# A helical minibinder on a MIP18 family-like domain

The surface that the binder covered was made of two helices of the target and the loops that followed them. It offered a hydrophobic patch between the helices, exposed backbone at one end, a loop rich in proline at the other, and several acidic side chains. The target was a MIP18 family-like domain-containing protein from the Bacteroidota/Chlorobiota group, and the binder was a 77-residue minibinder. Every structure and binding effect described here was computed, and none was measured.

Target sequence: MERDFLRDGREADDLSELEDGMVQVMRTIYDPEIPVPIWDLGLIYGWTIEDAPEADGKDVTVKMTLTAPNCPAAETLPAEVEQGVNALEGVAHAKIDLVFVPSYSMEMLSDEARLTLGFM

Starting binder: SLKKALKLLEFKYNKAVYYYELYINWLARYIKLKRDGGDDEAIERARRVARAYYEAFVEQARAFFEQLEEIIEKYLR

This is the structural model for those sequences.
Amino acid sequence: MERDFLRDGREADDLSELEDGMVQVMRTIYDPEIPVPIWDLGLIYGWTIEDAPEADGKDVTVKMTLTAPNCPAAETLPAEVEQGVNALEGVAHAKIDLVFVPSYSMEMLSDEARLTLGFM
Amino acid sequence: SLKKALKLLEFKYNKAVYYYELYINWLARYIKLKRDGGDDEAIERARRVARAYYEAFVEQARAFFEQLEEIIEKYLR
């Protein structure tokens, strides 16, 4: 099943070099309770990328959620995404837009993630 | 830039260390459950989680060395 991914209206297979780097960062970040990268878990809803007004590079805002609103990871996962994206070449500033609409559900797991977790 | 590349290298290093720590903690839980005659489902879950964090550690360690190689090739001329 194709992932529903909203990032400036582009599909995941038409990513820039910067966007590929962002996905690689997101695939290195694991939920502390569910040992699957947050990218494959479906926690990343999208992003916006704009030219930074007074600096070389891009301003990035990543829209993401959590598996539950009050989970212990609420401060940790957004900070890790921000740090990893902010370290990428071409990024002037990264920030996280933490959202809970649409609400996260386990139906957002990819088939690959389900296989990894042993649900299939 | 070199500064950004070193920041990314540091990020990858910190992630590898963190996953190794998670692996060790879950491995210790698995060993304790096996020794104490724990529930079979709890034993199997602990084994799967430990394995997943071990694999995350291995992948992140590989990513760290790939980044280091890129820095060497790009900035040591």

In the starting model, helix 1 of the binder ran from the target's Glu89, across Val25 and Ile29, to Tyr30. Helix 2 lay against the target's Thr28, Tyr30 and the loop leading to Pro35. Each step made one replacement in the running best and was compared with it.

## The hydrophobic patch and its surroundings

The first step, Phe11Trp in binder helix 1, was predicted to bind worse. Phe11 had rested on the target's Val25, Ile29, Gln83 and Gly84, spanning both target helices. With tryptophan, the binder could no longer be placed with confidence. Glycine's lack of a side chain can leave room for a flat ring, but the larger indole may have exceeded that room. Phenylalanine stayed.

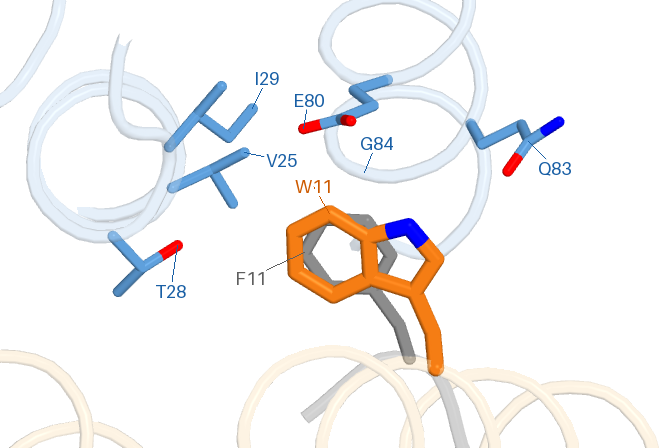
Phe11Trp near the target's Val25, Ile29, Gln83 and Gly84, with the old side chain in gray, the new one in orange and target residues in blue. Dashes in these pictures mark polar contacts in a single prediction; the description keeps to bonds found in a majority of the models.

Arg48Leu, in binder helix 2, left predicted affinity about the same. The arginine had only grazed the target's Leu117 and Gly118, and the leucine made no lasting contact. There was apparently little to gain or lose at this edge, and the replacement was not kept.

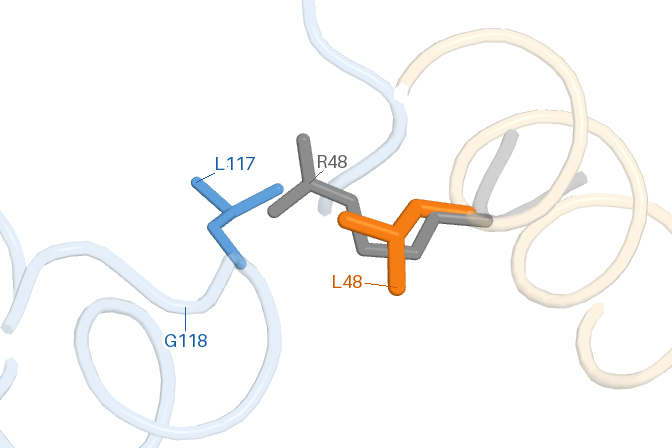
Arg48Leu beside the target's Leu117 and Gly118.

With Tyr18Lys, in helix 1, the modelled interface improved. The binder's tyrosine had just brushed the target's Pro32, whereas the lysine lay against the target's Glu80 and formed a salt bridge with it. A flexible, positively charged side chain plausibly suited this acidic neighbor better than a rigid ring. This design became the running best.

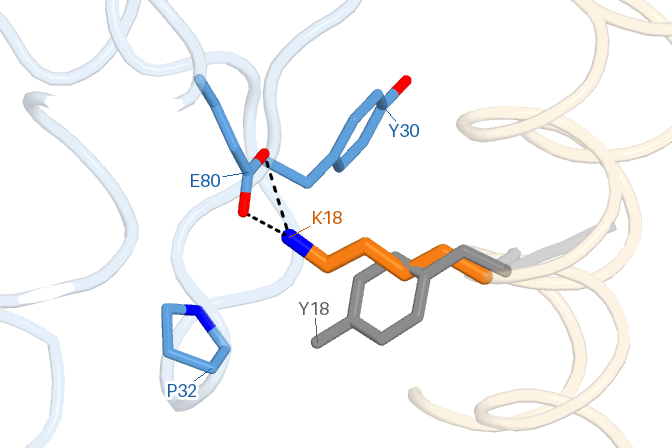
Tyr18Lys with the target's Tyr30, Pro32 and Glu80.

Phe11Tyr underperformed in silico by a wide margin. The binder's contacts with the target's Val25, Ile29, Gln83 and Gly84 gave way to an uncertain placement. Tyrosine adds only a hydroxyl, but burying that group without a hydrogen-bond partner is costly, and the patch may have offered neither a partner nor the space. The replacement was dropped.

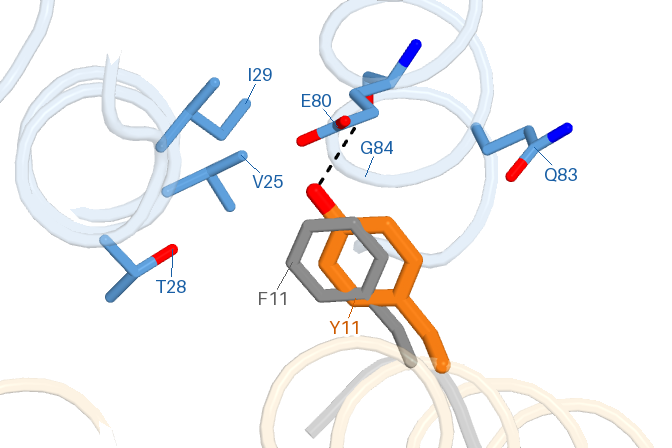
Phe11Tyr among the target's Val25, Thr28, Ile29, Gln83 and Gly84.

## Along the loop from Tyr30 to Pro35

For Ala56Leu, in binder helix 2, predicted affinity was higher. Both side chains touched the target's Tyr30, but leucine had more hydrophobic surface to offer the ring.

Contacts also shifted elsewhere. The binder's Lys4 gained a hydrogen bond to the backbone of the target's Leu88, and the binder's Asn14 gained one to Gln83. The binder's Lys15 traded its salt bridge with Glu80 for a hydrogen bond to Thr28, while its Tyr19 stopped packing against Thr28 and its Tyr53 against Tyr30. The benefit may therefore have included a small resettling of the whole binder. Leu56 was carried forward alongside Lys18.

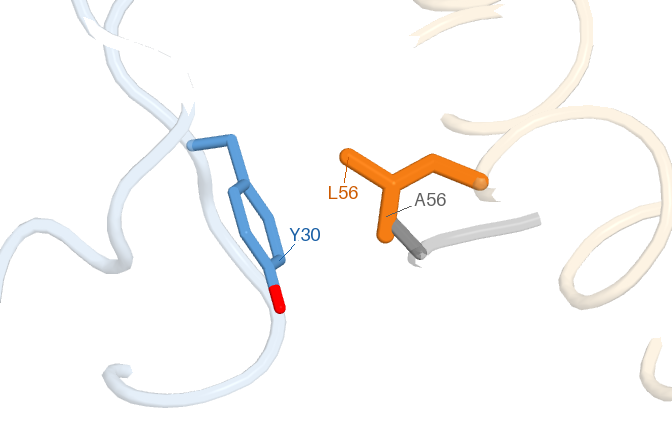
Ala56Leu against the target's Tyr30.

Ile43Val, also in helix 2, made no appreciable difference to the modelled interface. Neither side chain held a contact with the target, so removing a methyl group probably changed nothing that the target could sense. The running best kept isoleucine.

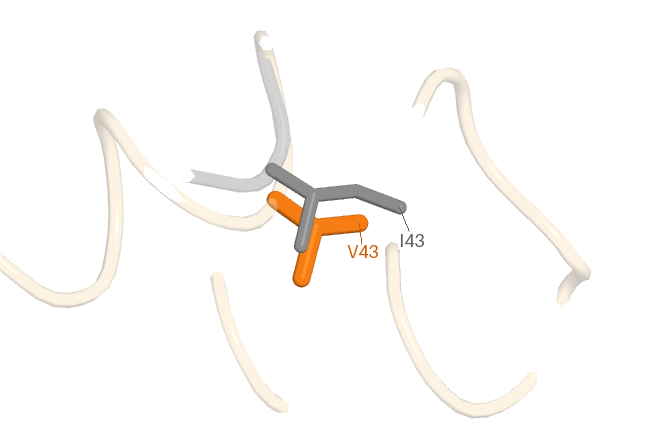
Ile43Val, with no target residue close enough to be drawn.

Trp26Met, toward the far end of helix 1, proved inferior by the score. The binder's tryptophan had leaned on the target's Glu33 and donated a hydrogen bond to the backbone of Pro32. Methionine, with neither a broad ring nor a side-chain donor, kept neither contact. That loss was the likely cost, and tryptophan remained.

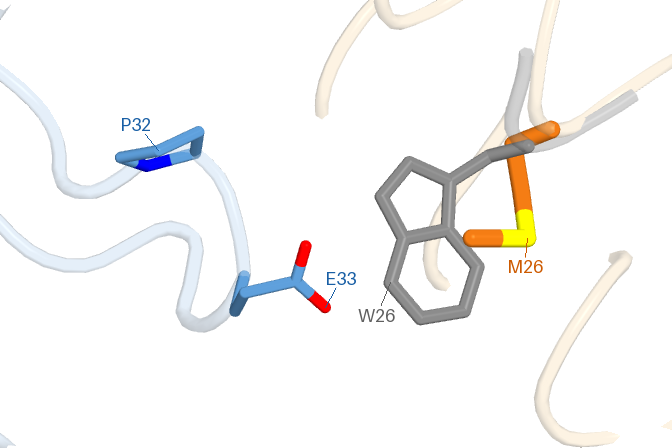
Trp26Met next to the target's Pro32 and Glu33.

## Around Gln83, Thr28 and Glu80

After Asn14Ala, in helix 1, predicted binding was essentially unchanged. The binder's asparagine had formed a hydrogen bond with the target's Gln83, which alanine could hardly reach. Hydrogen bonds between exposed side chains often add little, because water serves both partners nearly as well. The replacement was not adopted.

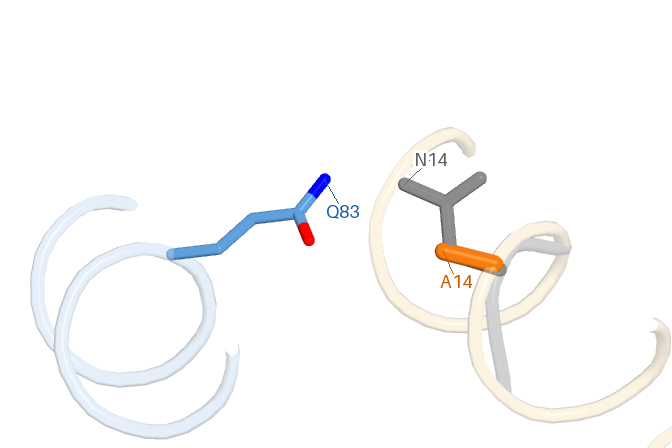
Asn14Ala beside the target's Gln83.

The neighboring replacement, Lys15Tyr, was predicted to bind far worse. The binder's lysine had lain against the target's Thr28 and hydrogen-bonded to it, while the tyrosine variant yielded no dependable arrangement of the complex. A bulky, rigid ring may not have fitted where a flexible chain had. Lys15 stayed in the running best.

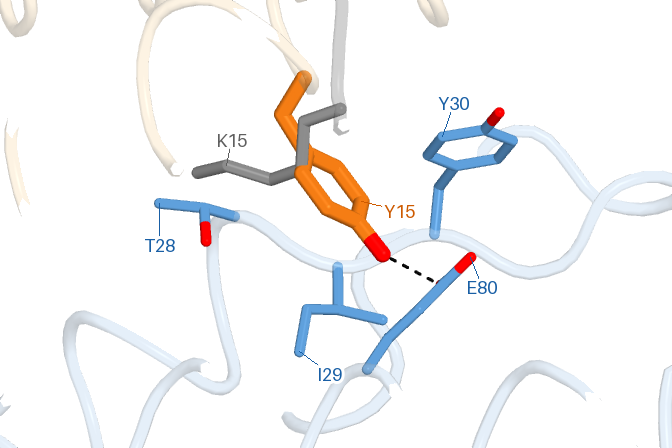
Lys15Tyr with the target's Thr28, Ile29, Tyr30 and Glu80.

Lys18Tyr restored the binder's original residue, and the modelled interface deteriorated. By this stage the lysine had a hydrogen bond to the backbone of the target's Tyr30 as well as its packing and salt bridge with Glu80. Tyrosine rested on the target's Thr76 and Glu80 but made neither polar contact. The result agreed with the earlier comparison of these residues, now with Leu56 present, and lysine was retained.

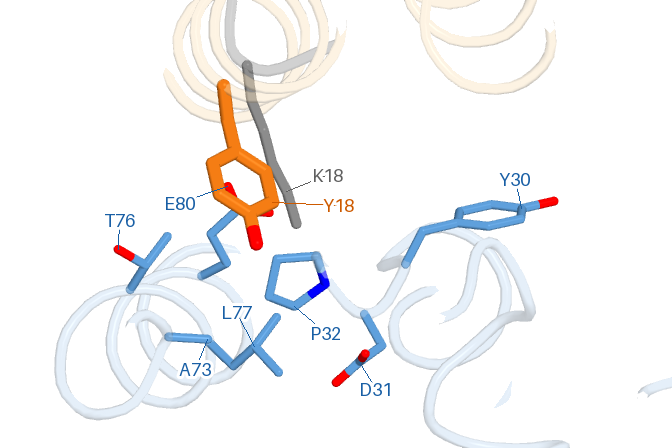
Lys18Tyr near the target's Tyr30, Thr76 and Glu80.

Lys18Val performed about as well in silico as the running best. Valine still touched the target's Glu80, without the salt bridge or the backbone hydrogen bond. Elsewhere, the binder's Asn14 gained packing against Gln83, while its Leu8 lost contact with Ala87, its Ala52 lost contact with Pro35, and its Tyr19 gave up a hydrogen bond to the Tyr30 backbone.

The contacts did not explain why these losses cost so little. Positive charge was evidently not essential at position 18, so tyrosine's disadvantage may have owed something to its bulk. Lysine was left in place.

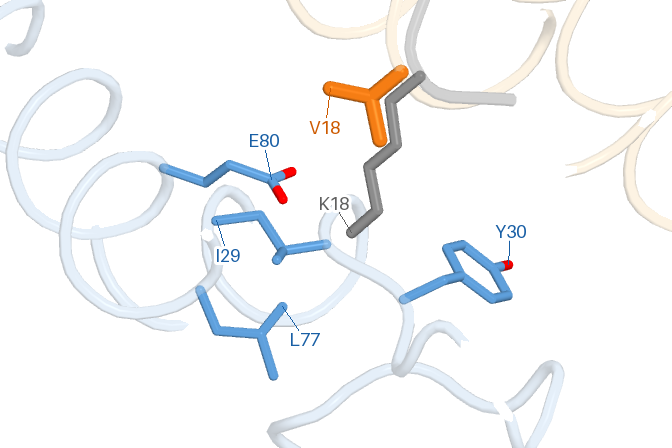
Lys18Val with the target's Ile29, Tyr30, Leu77 and Glu80.

## The hydrophobic patch and the backbone near Ala87

With Phe11Val, predicted affinity was much lower. The binder's ring had covered the target's Val25, Ile29, Gln83 and Gly84, and without it no reliable binding geometry emerged. Valine is hydrophobic but short, and probably left much of the patch uncovered. It was rejected.

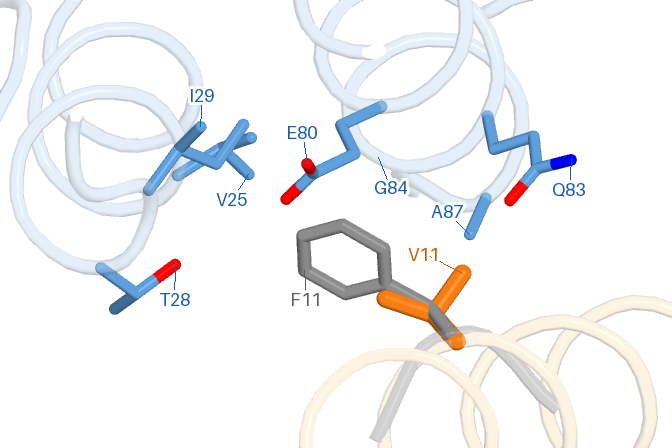
Phe11Val over the target's Val25, Ile29, Gln83 and Gly84.

Lys4Leu, near the start of helix 1, was markedly inferior by the score. The binder's lysine had stretched along the target's Ala87, Leu88 and Glu89 and hydrogen-bonded to the backbone of Asn86, Leu88 and Val91. The leucine variant's position on the target was uncertain. Backbone carbonyls at the end of a helix make a favorable site for an ammonium group, and leucine could supply no such donor. This likely anchor was preserved.

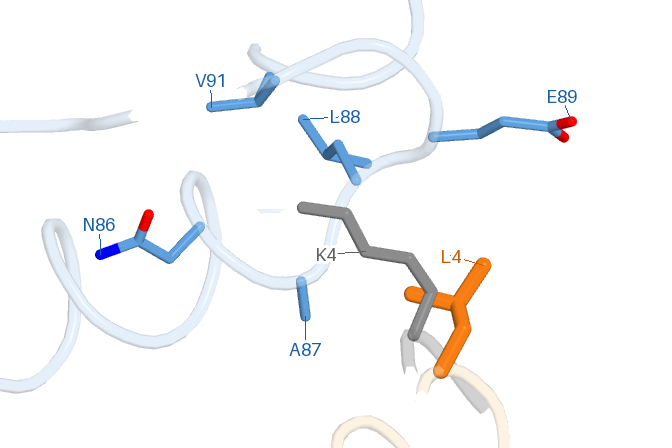
Lys4Leu beside the target's Asn86, Ala87, Leu88, Glu89 and Val91.

Phe11Leu made the modelled interface deteriorate sharply. The binder lost its well-defined seat on the target's Val25, Ile29, Gln83 and Gly84. Leucine comes closer to phenylalanine in size than valine does, but it is branched rather than flat, which suggested that the patch required a particular shape as well as hydrophobicity. Phe11 was kept.

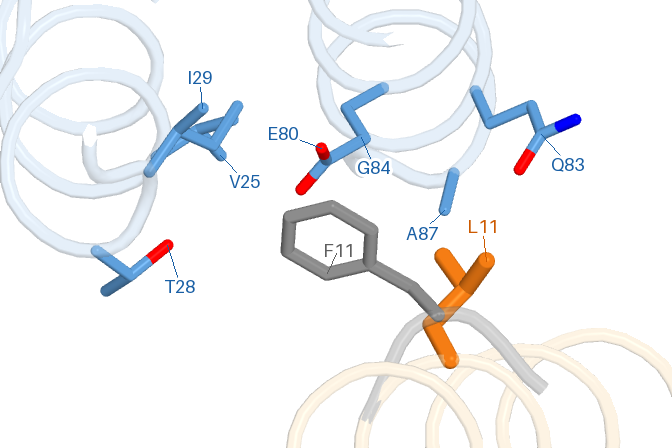
Phe11Leu among the target's Val25, Ile29, Gln83, Gly84 and Ala87.

Phe11Lys was likewise predicted to bind much worse. No trustworthy set of contacts replaced those of the binder's ring. Although the target's Glu80 was nearby, lysine removed the aromatic surface and brought a charge to a largely nonpolar spot, either of which could have been responsible. The running best did not change.

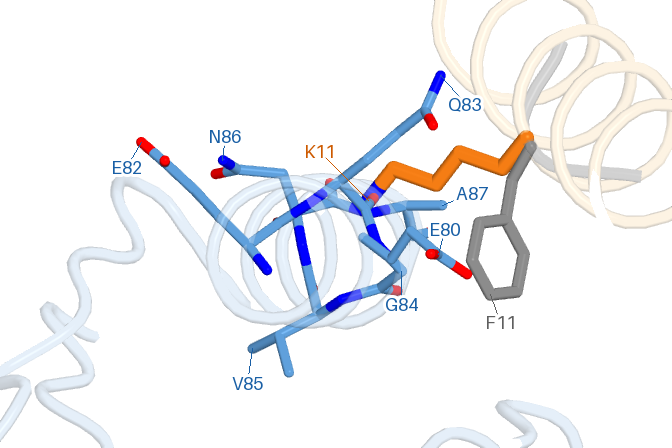
Phe11Lys, with the variant laid onto the earlier design's pose, near the target's Glu80, Gln83, Gly84 and Ala87.

## Between Thr28 and Glu80

Lys18Asp underperformed badly in silico. The binder's lysine had paired with the target's Glu80 and reached the backbone of Tyr30, whereas the aspartate variant found no convincing fit. Since neutral valine had been tolerated, the missing salt bridge was an unlikely explanation by itself. Repulsion between aspartate and Glu80 seemed more probable, and lysine stayed.

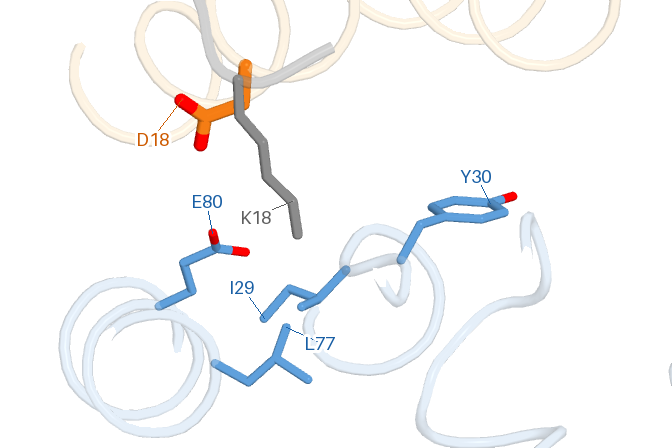
Lys18Asp with the target's Tyr30, Leu77 and Glu80.

Lys15Leu outperformed the running best in silico by a large margin. The binder's leucine kept the packing against the target's Thr28 and gave up lysine's hydrogen bond to it. Leucine favors helices, and it may have covered the threonine without the cost of partly burying a charge or the bulk of tyrosine. The contacts alone did not account for the size of the gain. This design became the running best.

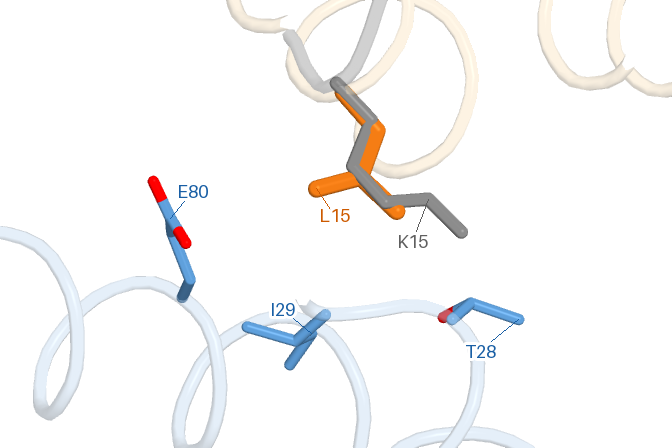
Lys15Leu near the target's Thr28, Ile29 and Glu80.

## The whole interface

The best design overall carried Lys15Leu, Tyr18Lys and Ala56Leu. It was predicted to bind far better than the starting design, and its interface was modelled with confidence.

Final binder: SLKKALKLLEFKYNLAVKYYELYINWLARYIKLKRDGGDDEAIERARRVARAYYELFVEQARAFFEQLEEIIEKYLR

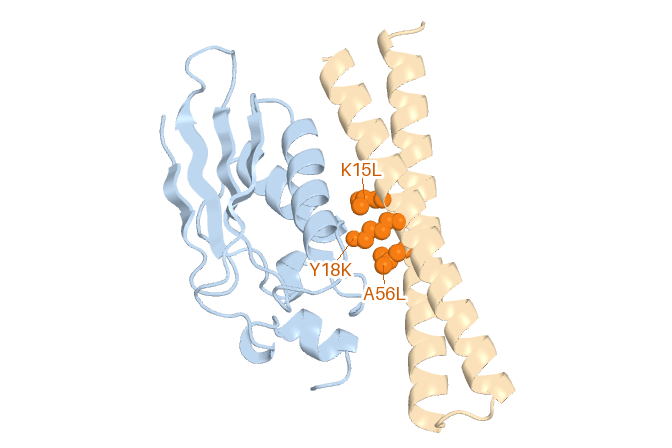
The final complex, with the target in pale blue, the binder in pale orange and the side chains that differ from the start as orange spheres.

The predictions favored a binder with phenylalanine at position 11, lying on the target's Val25, Ile29, Gln83 and Gly84, and lysine at position 4, bonded to the backbone of the target's Asn86, Leu88 and Val91. They preferred leucine at binder position 15 against the target's Thr28, leucine at 56 against Tyr30, and tryptophan at 26 beside Glu33. At binder position 18, facing the target's Glu80, they favored lysine, with valine about equal.

The binder's Tyr19 and Tyr53 also hydrogen-bonded to the target backbone between Thr28 and Pro32, and its Val49 and Ala52 covered Pro35, but these positions were never varied. Binder positions 14, 43 and 48 were indifferent to the one replacement tried at each.

The predictions argued against larger, more polar or nonaromatic substitutes for the binder's Phe11, against tyrosine at 15 or 18, and against an acidic side chain facing the target's Glu80. They also disfavored exchanging the binder's Lys4 or Trp26 for a nonpolar side chain unable to donate a hydrogen bond to the target's backbone.